User: The target is a DUF374 domain-containing protein from Roseobacteraceae, possibly just one domain of it, and the binder is a 72-residue minibinder.

Target: MASIEKKIRKKLETAAMSDAVSGTAARLISRHLEKVYQRTDWEFHGRDDVIEAVAGGKPIIFALWHGRLAMAARGWDPAWSPYCVITSAAIPGRIVGRIMRNFGLDTMPMKDRKNNTGASLQVARMMRAGTTIGFAIDGPEGPKRIAKAMPIDWARLTGAPIWLYTNSVEKYRTINSWDDLMLPKPGGRGVMMYRKWDVEIPKRIDPETREAMRLKLQADLDALTLEADLLMGHDGLIN

Starting binder: MKKFFSPDAIAEAIDYFESATVSLDEFDKEFLEFAKIFRDIFDDDDDIDDETFKDLSKFYDQLFEVIESRNK

The two are predicted to dock like this:
């Protein structure tokens, strides 16, 4: 009894300390990313098109690789439409969620599960209410650049289109993490690219078609990301 | 709270965390990676404002406390 109480109290104290560290880390990263945003020479490809697509309150699915989430905090403007970023429920994902909220973006945590029917219904409800959904399609926990099929399910349930988003920068470092996160540095060129995924998504999809669409979504986002990296003068996909 | 923004003091803090004999879980390892990232980002930044300097000092103090609490 006394040993159990001591273990519970220690877990609560450890969780509180880890939460404080996460908050401090998120503030530091957010300040850095804002400096990068302000001190990078950005070009935008397709941004006016995505702004037009969400005009009038129509939601979209905003799909990217997790390794490009750092500057994604400035890849969307809340004034364009209501917007929510899907994040990991785990503590590392809470840092990403804190960063997005520091930039004025709403977030929703989601666990990385085999069956996400309940979460997908909640996402569909938000989208039917007019909220655009940002989702790192290899997330919340990877593997790196292996797309989940959930964005296809959400598009099927709602009729909303999928838009591919990526970014790249000339100056960066890669973080030692499952996604090899690109952490940009200030003072170079950067690009943000927005492209409608030009694939018809029927309301009913058999499993074989769903898998083929998942593989195409993966390949098309890889291709867009490679295009961005080449524009910034890199030899190929950075991460 | 001491100032930790000499390159030597930051390097010593990171070396301490890496040499710890305590079992580090994946969460602790990720925050240690953030410690290295913050060193690299802010190490040569001549225009660090007082608020950022305070938060960096706080981050390293908090990280040290988390790791020490696991030793006890």
């Amino acid at each position: 009894m006394a040993s159990i109480e001591k273990k519970i109290r220690k877990k609560l104290e450890t969780a509180a300390m880890s939460d404080a560290v996460s908050g401090t880390a998120a503030r530091l990263i957010s300040r850095h990313l804002e400096k990068v945003y302000q001190r990078t020479d950005w070009e935008f490809h397709g941004r006016d098109d995505v702004i037009e697509a969400v005009a009038g309150g129509k939601p979209i699915i905003f799909a990217l690789w997790h390794g490009r989430l750092a500057m994604a905090a400035r890849g969307w403007d809340p004034a364009w439409s209501p917007y929510c970023v899907i994040t990991s429920a785990a503590i590392p994902g809470r840092i990403v969620g804190r960063i997005m909220r520091n930039f004025g973006l709403d977030t929703m945590p989601m666990k990385d599960r085999k069956n996400n029917t309940g979460a997908s219904l909640q996402v569909a409800r938000m989208m039917r209410a007019g909220t655009t959904i940002g989702f790192a399609i290899d997330g919340p926990e990877g593997p790196k650049r292996i797309a989940k099929a959930m964005p296809i399910d959400w598009a099927r349930l709602t009729g909303a289109p999928i838009w591919l988003y990526t970014n790249s920068v000339e100056k960066y470092r890669t973080i030692n993490s499952w996604d090899d996160l690109m952490l940009p540095k200030p003072g170079g060129r950067g690009v943000m690219m927005y492209r409608k995924w030009d694939v018809e998504i029927p309301k009913r999809i058999d499993p074989e078609t769903r898998e083929a669409m998942r593989l195409k979504l993966q390949a098309d986002l890889d291709a867009l990301t490679l295009e961005a990296d080449l524009l910034m003068g890199h030899d190929g996909l950075i991460n | 709270m001491k100032k930790f923004f000499s390159p030597d003091a930051i390097a010593e803090a990171i070396d301490y965390f890496e040499s710890a004999t305590v079992s580090l879980d994946e969460f602790d390892k990720e925050f240690l990676e953030f410690a290295k990232i913050f060193r690299d980002i802010f190490d040569d930044d001549d225009d660090i404002d007082d608020e950022t300097f305070k938060d960096l000092s706080k981050f390293y103090d908090q990280l040290f406390e988390v790791i020490e609490s696991r030793n006890k």

Where is the site?

Reply: It covers the target's helical surface from Lys10 to Lys35, a helical patch from Ile91 to Ile95, the strand residues Arg173 and Leu183, and Ile175 in a loop. All structures and effects here come from computation, not experiment.

User: The starting binder is our working design. Is predicted binding diminished in the D40E/I67N variant?

Reply: Yes, diminished. In binder helix 2, Glu40 keeps the salt bridge Asp40 makes with target Arg173, while position 67 in helix 3 has no stable target contact either way. The contacts don't explain the drop.

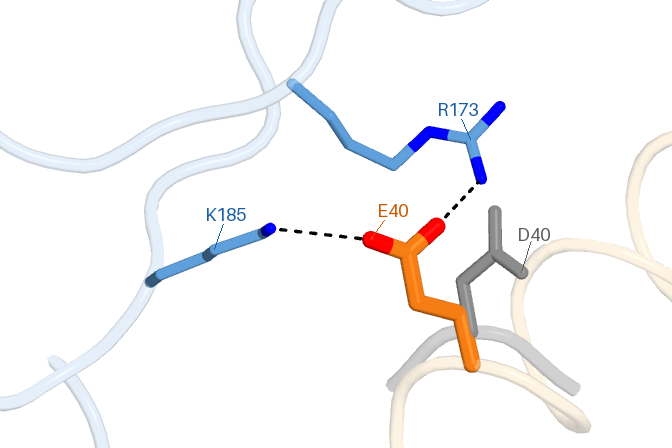
D40E near target Arg173 and Lys185, with the old side chain gray, the new one orange and target residues blue. The close-ups each come from a single predicted structure, whose polar contacts are dashed; the text counts only contacts that most of the models share.

User: Say whether E30K/E33D/I41V/Q62F raises predicted binding.

Reply: It doesn't; it lowers it sharply, and the variant cannot be placed reliably on the target. In the working design, Glu30, Glu33 and Ile41 of helix 2 touch target Pro92, Asn176 and His32, respectively. Binder Gln62 in helix 3 meets target Ala20 and Val21 and hydrogen-bonds to Thr24. Phenylalanine cannot make that bond, but no single mutation can be blamed.

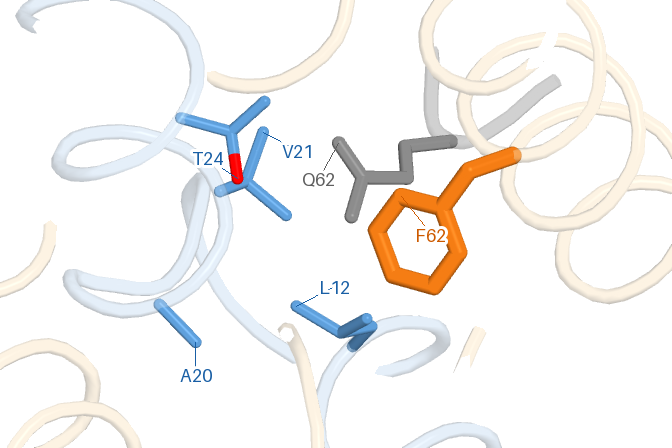
Q62F with target Leu12, Ala20, Val21 and Thr24.

User: Classify the predicted effect of F27Y/F34L on affinity: enhancing, neutral, or detrimental?

Reply: Neutral. In binder helix 2, Tyr27 keeps the contact with target Ile91 but loses Ser18, which binder Phe31 picks up. Phe34 rests against target Ile29 and Ile95, whereas the smaller leucine only grazes them.

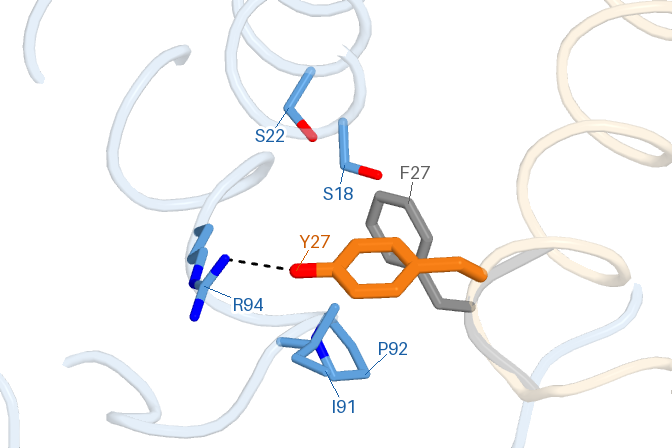
F27Y with target Ser18, Ile91, Pro92 and nearby residues.

User: What does E30Q do to the binder's affinity?

Reply: Nothing meaningful; predicted affinity holds steady. Both side chains lie against target Pro92 from helix 2, suggesting that this contact needs no charge.

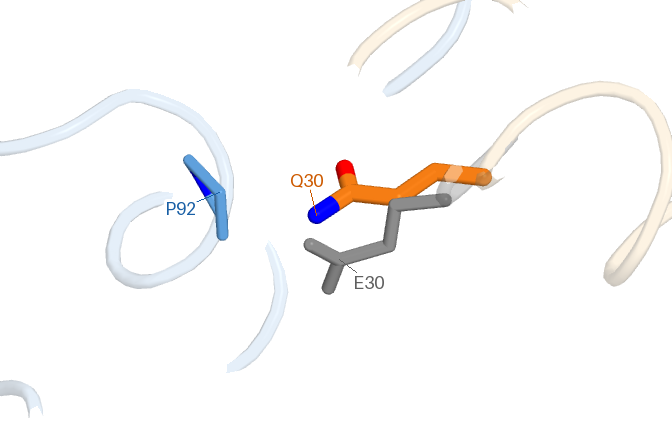
E30Q beside target Pro92.

User: Is binding diminished in the E65I variant?

Reply: No, it is predicted to stay about the same. Glutamate and isoleucine both touch target Met17 from helix 3, so a more hydrophobic side chain apparently adds little here.

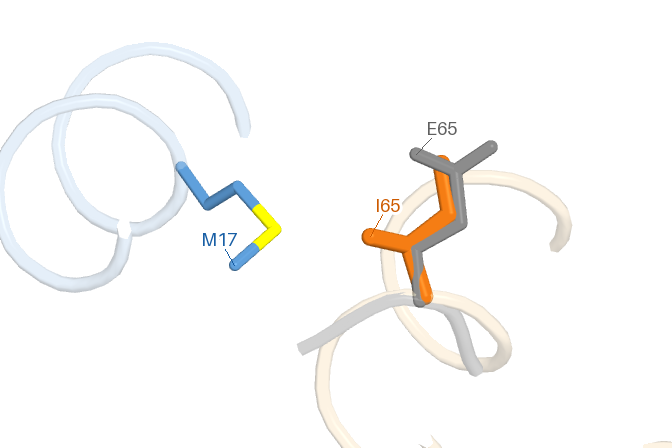
E65I beside target Met17.

User: Say whether E30G/F31K raises binding.

Reply: It doesn't; predicted binding is flat. In binder helix 2, Gly30 gives up target Pro92. Phe31 covers target Val21, Ser22 and Ile95; lysine keeps only Val21 but hydrogen-bonds to Ser18, which may offset the lost packing.

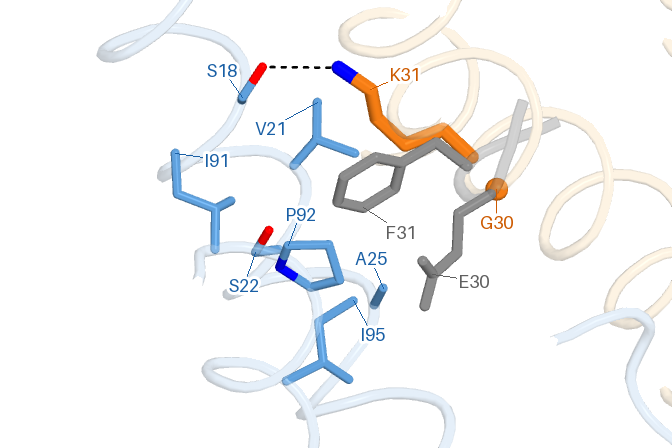
F31K and E30G with target Ser18, Val21, Pro92 and nearby residues.

User: How would you classify E51D/L56E/F59Y/E65D?

Reply: Strongly detrimental in the prediction, with no trustworthy binding position. All four sit in binder helix 3, where Glu51 pairs with target Arg31, Leu56 touches Leu28, Phe59 covers Val21, Ala25 and Leu28, and Glu65 touches Met17. Putting a charge and a hydroxyl against the hydrophobic patch around target Leu28 is a plausible cause, though neither is isolated.

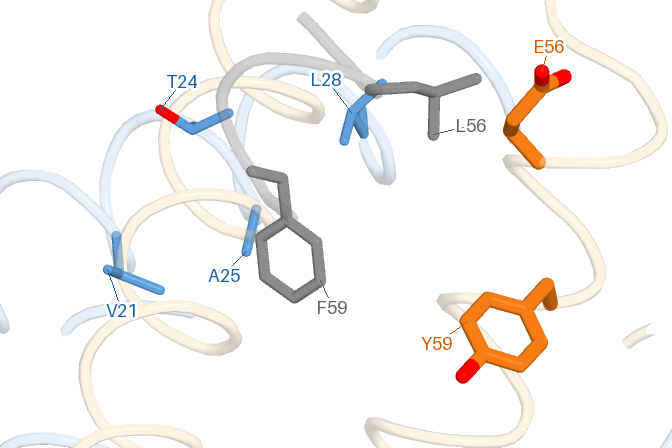
F59Y and L56E with target Val21, Thr24, Ala25 and Leu28, the variant laid onto the earlier design's pose.

User: What does V66L/S69L do to affinity?

Reply: It raises predicted affinity, and this becomes the working design. In binder helix 3, Val66 touches only target Met17, while leucine also reaches Ser18 and Val21. Binder Ser69 hardly reaches target Lys10, whereas Leu69 settles against Met17, as binder Gln62 now does too. The larger nonpolar side chains probably cover this helix better, although binder Phe27 loses target Ser18.

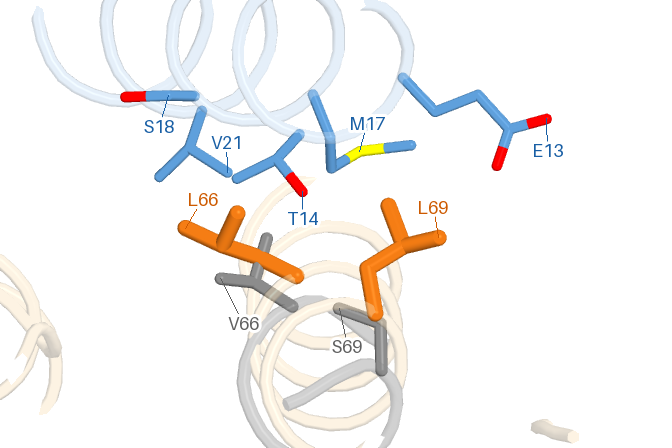
V66L and S69L with target Met17, Ser18, Val21 and nearby residues.

User: Is binding diminished in the D47M/D55S variant?

Reply: Yes, the predicted loss is large. Binder Asp47, in a loop, forms a salt bridge with target Arg39, and Asp55 in helix 3 pairs with target Arg27 and Arg31. Met47 makes no lasting contact, and Ser55 keeps only the packing against target Leu28. These arginines appear to need acidic partners, though the two losses cannot be separated.

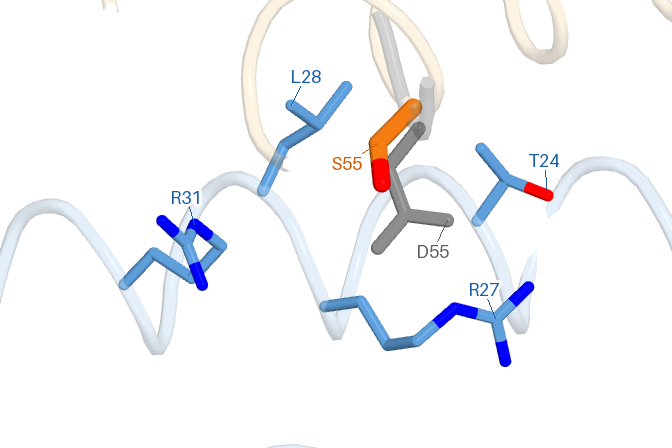
D55S with target Thr24, Arg27, Leu28 and Arg31.

User: Say whether F27E raises binding.

Reply: It does in the prediction, and it joins the working design. By now binder Phe27 in helix 2 has no consistent target contact. Glutamate hydrogen-bonds to target Ser18 and lies against Ile91, so a polar tip seems to suit this spot. Binder Leu66 and Leu69 also shift onto target Thr14, giving up Val21 and Met17, respectively.

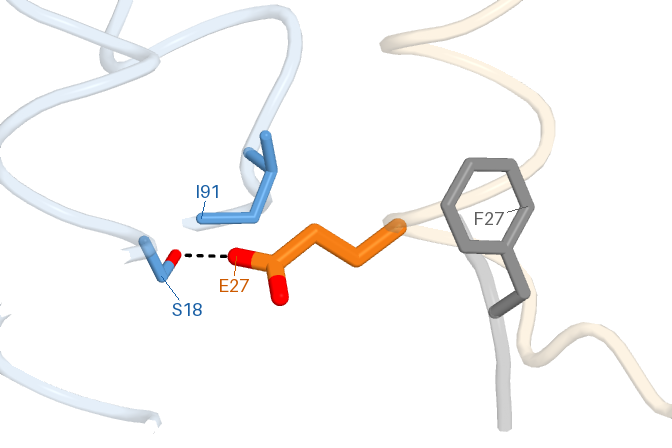
F27E with target Ser18 and Ile91, the old binder laid onto the new pose.

User: Is K36I enhancing, neutral, or detrimental?

Reply: Detrimental, as modelled. Neither residue at this helix 2 position engages the target. Elsewhere, binder Leu69 loses a backbone hydrogen bond to target Lys10 while helix 3 gains packing on target Met17, Val21 and Thr24. These indirect shifts offer no clear explanation.

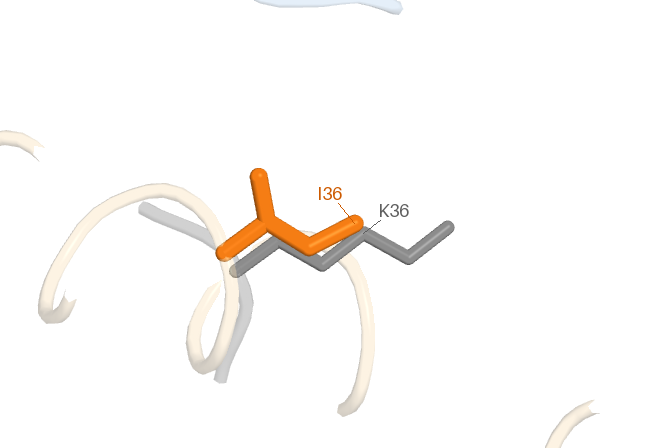
K36I, with no target residue close enough to be drawn.

User: What does D15E/F31Y/E33K/D40E do to affinity?

Reply: It raises predicted affinity, and all four mutations enter the working design. In binder helix 2, Tyr31 keeps phenylalanine's contacts with target Val21, Ser22 and Ile95, adds packing on Ser18 and Ile91, and hydrogen-bonds to both serines, including the Ser18 backbone. Binder Glu15 in helix 1 and Lys33 in helix 2 have no stable target contact, and Glu40 still touches target Arg173 but without the salt bridge. Tyr31 is the likeliest contributor, though it is not tested alone.

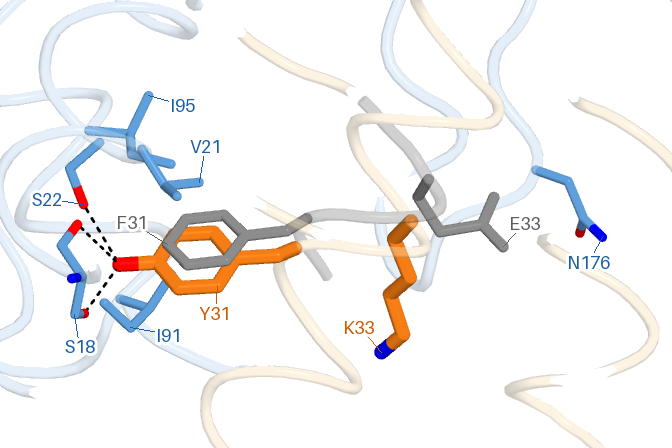
F31Y and E33K with target Ser18, Ser22, Asn176 and nearby residues.

User: Is binding diminished in the F34Y/E40M/D55I/L66V variant?

Reply: Yes, predicted binding falls, and the binder sits differently. In its helix 2, Tyr34 keeps target Ile29 and Ile95 but loses Pro92, while Met40 extends from target Arg173 to Ile175 and Leu183. In helix 3, Ile55 meets target Val21 and Thr24 without the salt bridges to Arg27 and Arg31, and Val66 trades target Thr14, Met17 and Ser18 for Ile8. Losing Asp55 again accompanies a decline, but so much moves that the cause is uncertain.

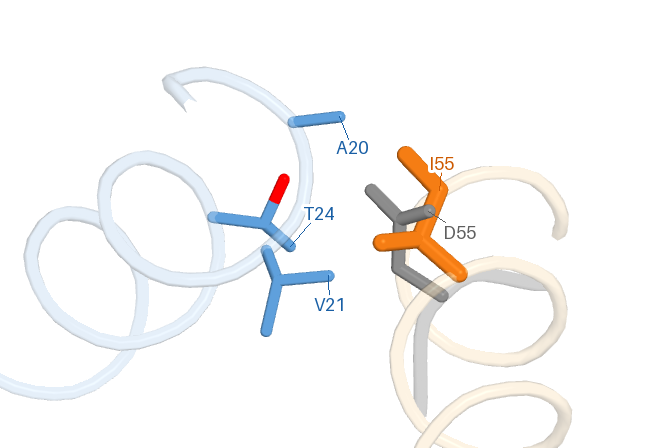
D55I with target Ala20, Val21 and Thr24, the old binder laid onto the new pose.

User: Say whether K72S raises binding.

Reply: It doesn't; predicted binding is flat. The binder's terminal loop residue keeps its backbone hydrogen bond to target Lys10, which may be why the side chain matters little.

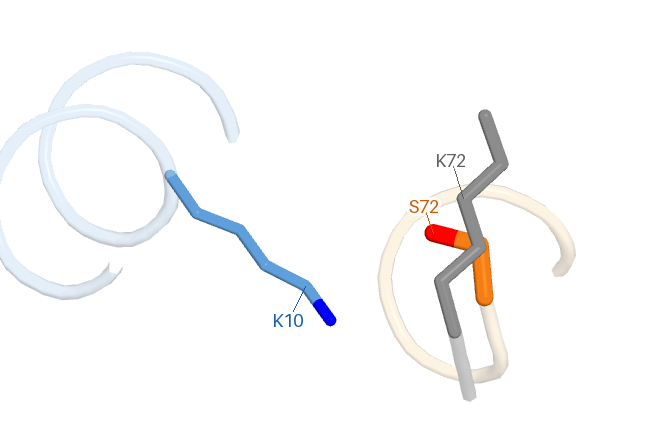
K72S beside target Lys10.

User: Classify the effect of Y31Q/L56E/E65D/L69Y.

Reply: Strongly detrimental to predicted affinity. In binder helix 2, Gln31 keeps target Val21 and a hydrogen bond to Ser22 but loses Ser18, Ile91 and Ile95. In helix 3, Glu56 and Asp65 only brush target Leu28 and Met17, which their predecessors pack against. Binder Tyr69 hydrogen-bonds to target Glu13 and reaches Met17, but gives up Lys10 and Thr14. Binder Glu27 also loses a salt bridge with target Arg94. Thinner packing across the site probably explains the fall.

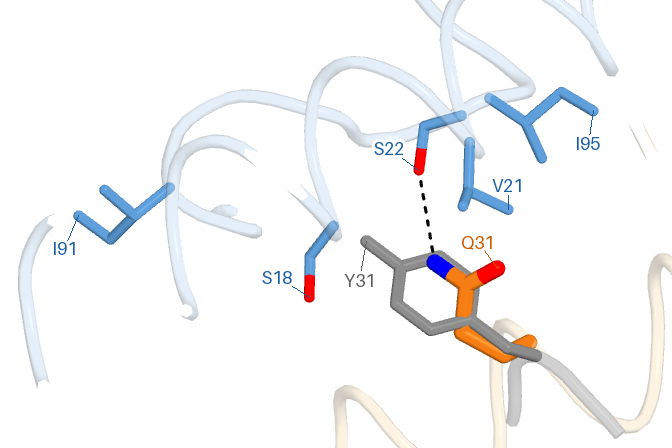
Y31Q with target Ser18, Val21, Ser22, Ile91 and Ile95.

User: What does F38L/K58L do to affinity?

Reply: It lowers predicted affinity. Binder Phe38 in helix 2 spans target Ala25, Leu28 and Ile29, whereas leucine reaches only Leu28. In helix 3, Leu58 removes a positive charge near target Arg27 but makes little contact. Any relief from that, or from a new salt bridge between binder Asp44 and target Arg173, seems too small to compensate.

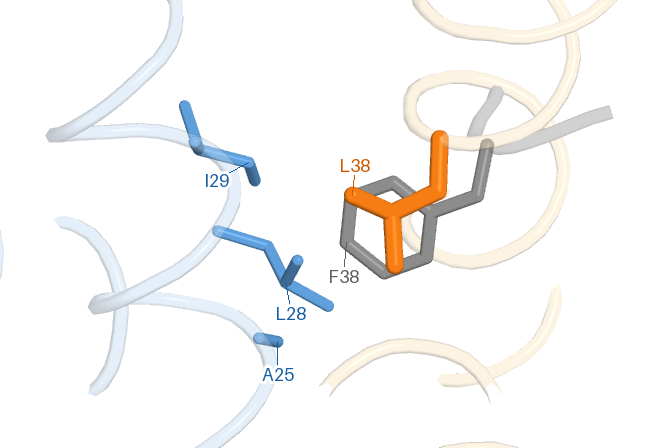
F38L with target Ala25, Leu28 and Ile29.

User: Is binding diminished in the F38L/K72S variant?

Reply: Yes, it is predicted to weaken. Binder Leu38 touches target Leu28 and Ile29 but misses Ala25, and Ser72 hardly reaches target Lys10. As in the previous design, binder Glu27 loses its salt bridge with target Arg94. Since K72S alone is neutral, F38L is the likely cause, perhaps because leucine fills less of this hydrophobic patch.

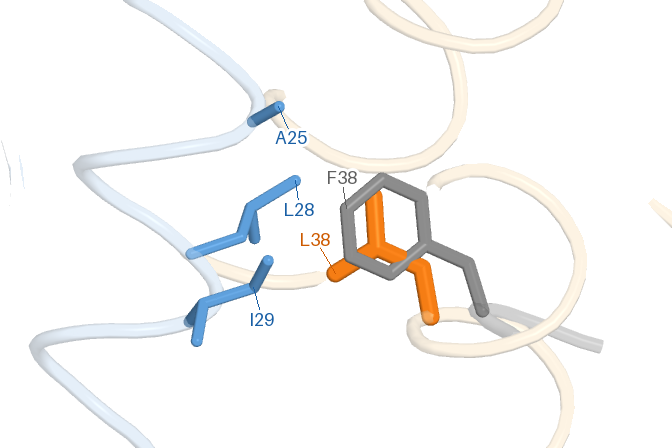
F38L beside target Ala25, Leu28 and Ile29.

User: Which design is best overall?

Reply: The working design carrying D15E/F27E/F31Y/E33K/D40E/V66L/S69L. Its interface is modelled with confidence, and its predicted binding is far better than the starting binder's.

Final binder: MKKFFSPDAIAEAIEYFESATVSLDEEDKEYLKFAKIFREIFDDDDDIDDETFKDLSKFYDQLFELIELRNK

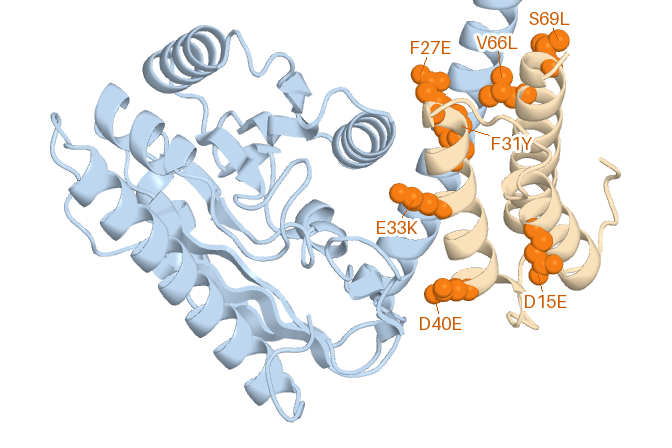
The whole final complex, with the target pale blue, the binder pale orange and the side chains that differ from the start as orange spheres.

User: What does this target want from a binder?

Reply: The predictions favor a hydrophobic center, with binder Phe38, Leu56 and Phe59 around target Leu28 and binder Phe34 beside target Ile29 and Ile95. Near target Ser18 and Ser22, they favor side chains that both pack and hydrogen-bond: glutamate at binder position 27 and probably tyrosine at 31. Leucines at binder positions 66 and 69 suit the target's Thr14 to Ser18 stretch, and acidic residues, notably binder Asp55, suit its Arg27 and Arg31.

Binder positions 30, 65 and 72 tolerate the single substitutions tried. The predictions argue against shrinking binder Phe38 or putting isoleucine at 36 and, from combined mutations only, against placing a charge at 56 or removing the acids at 47 and 55.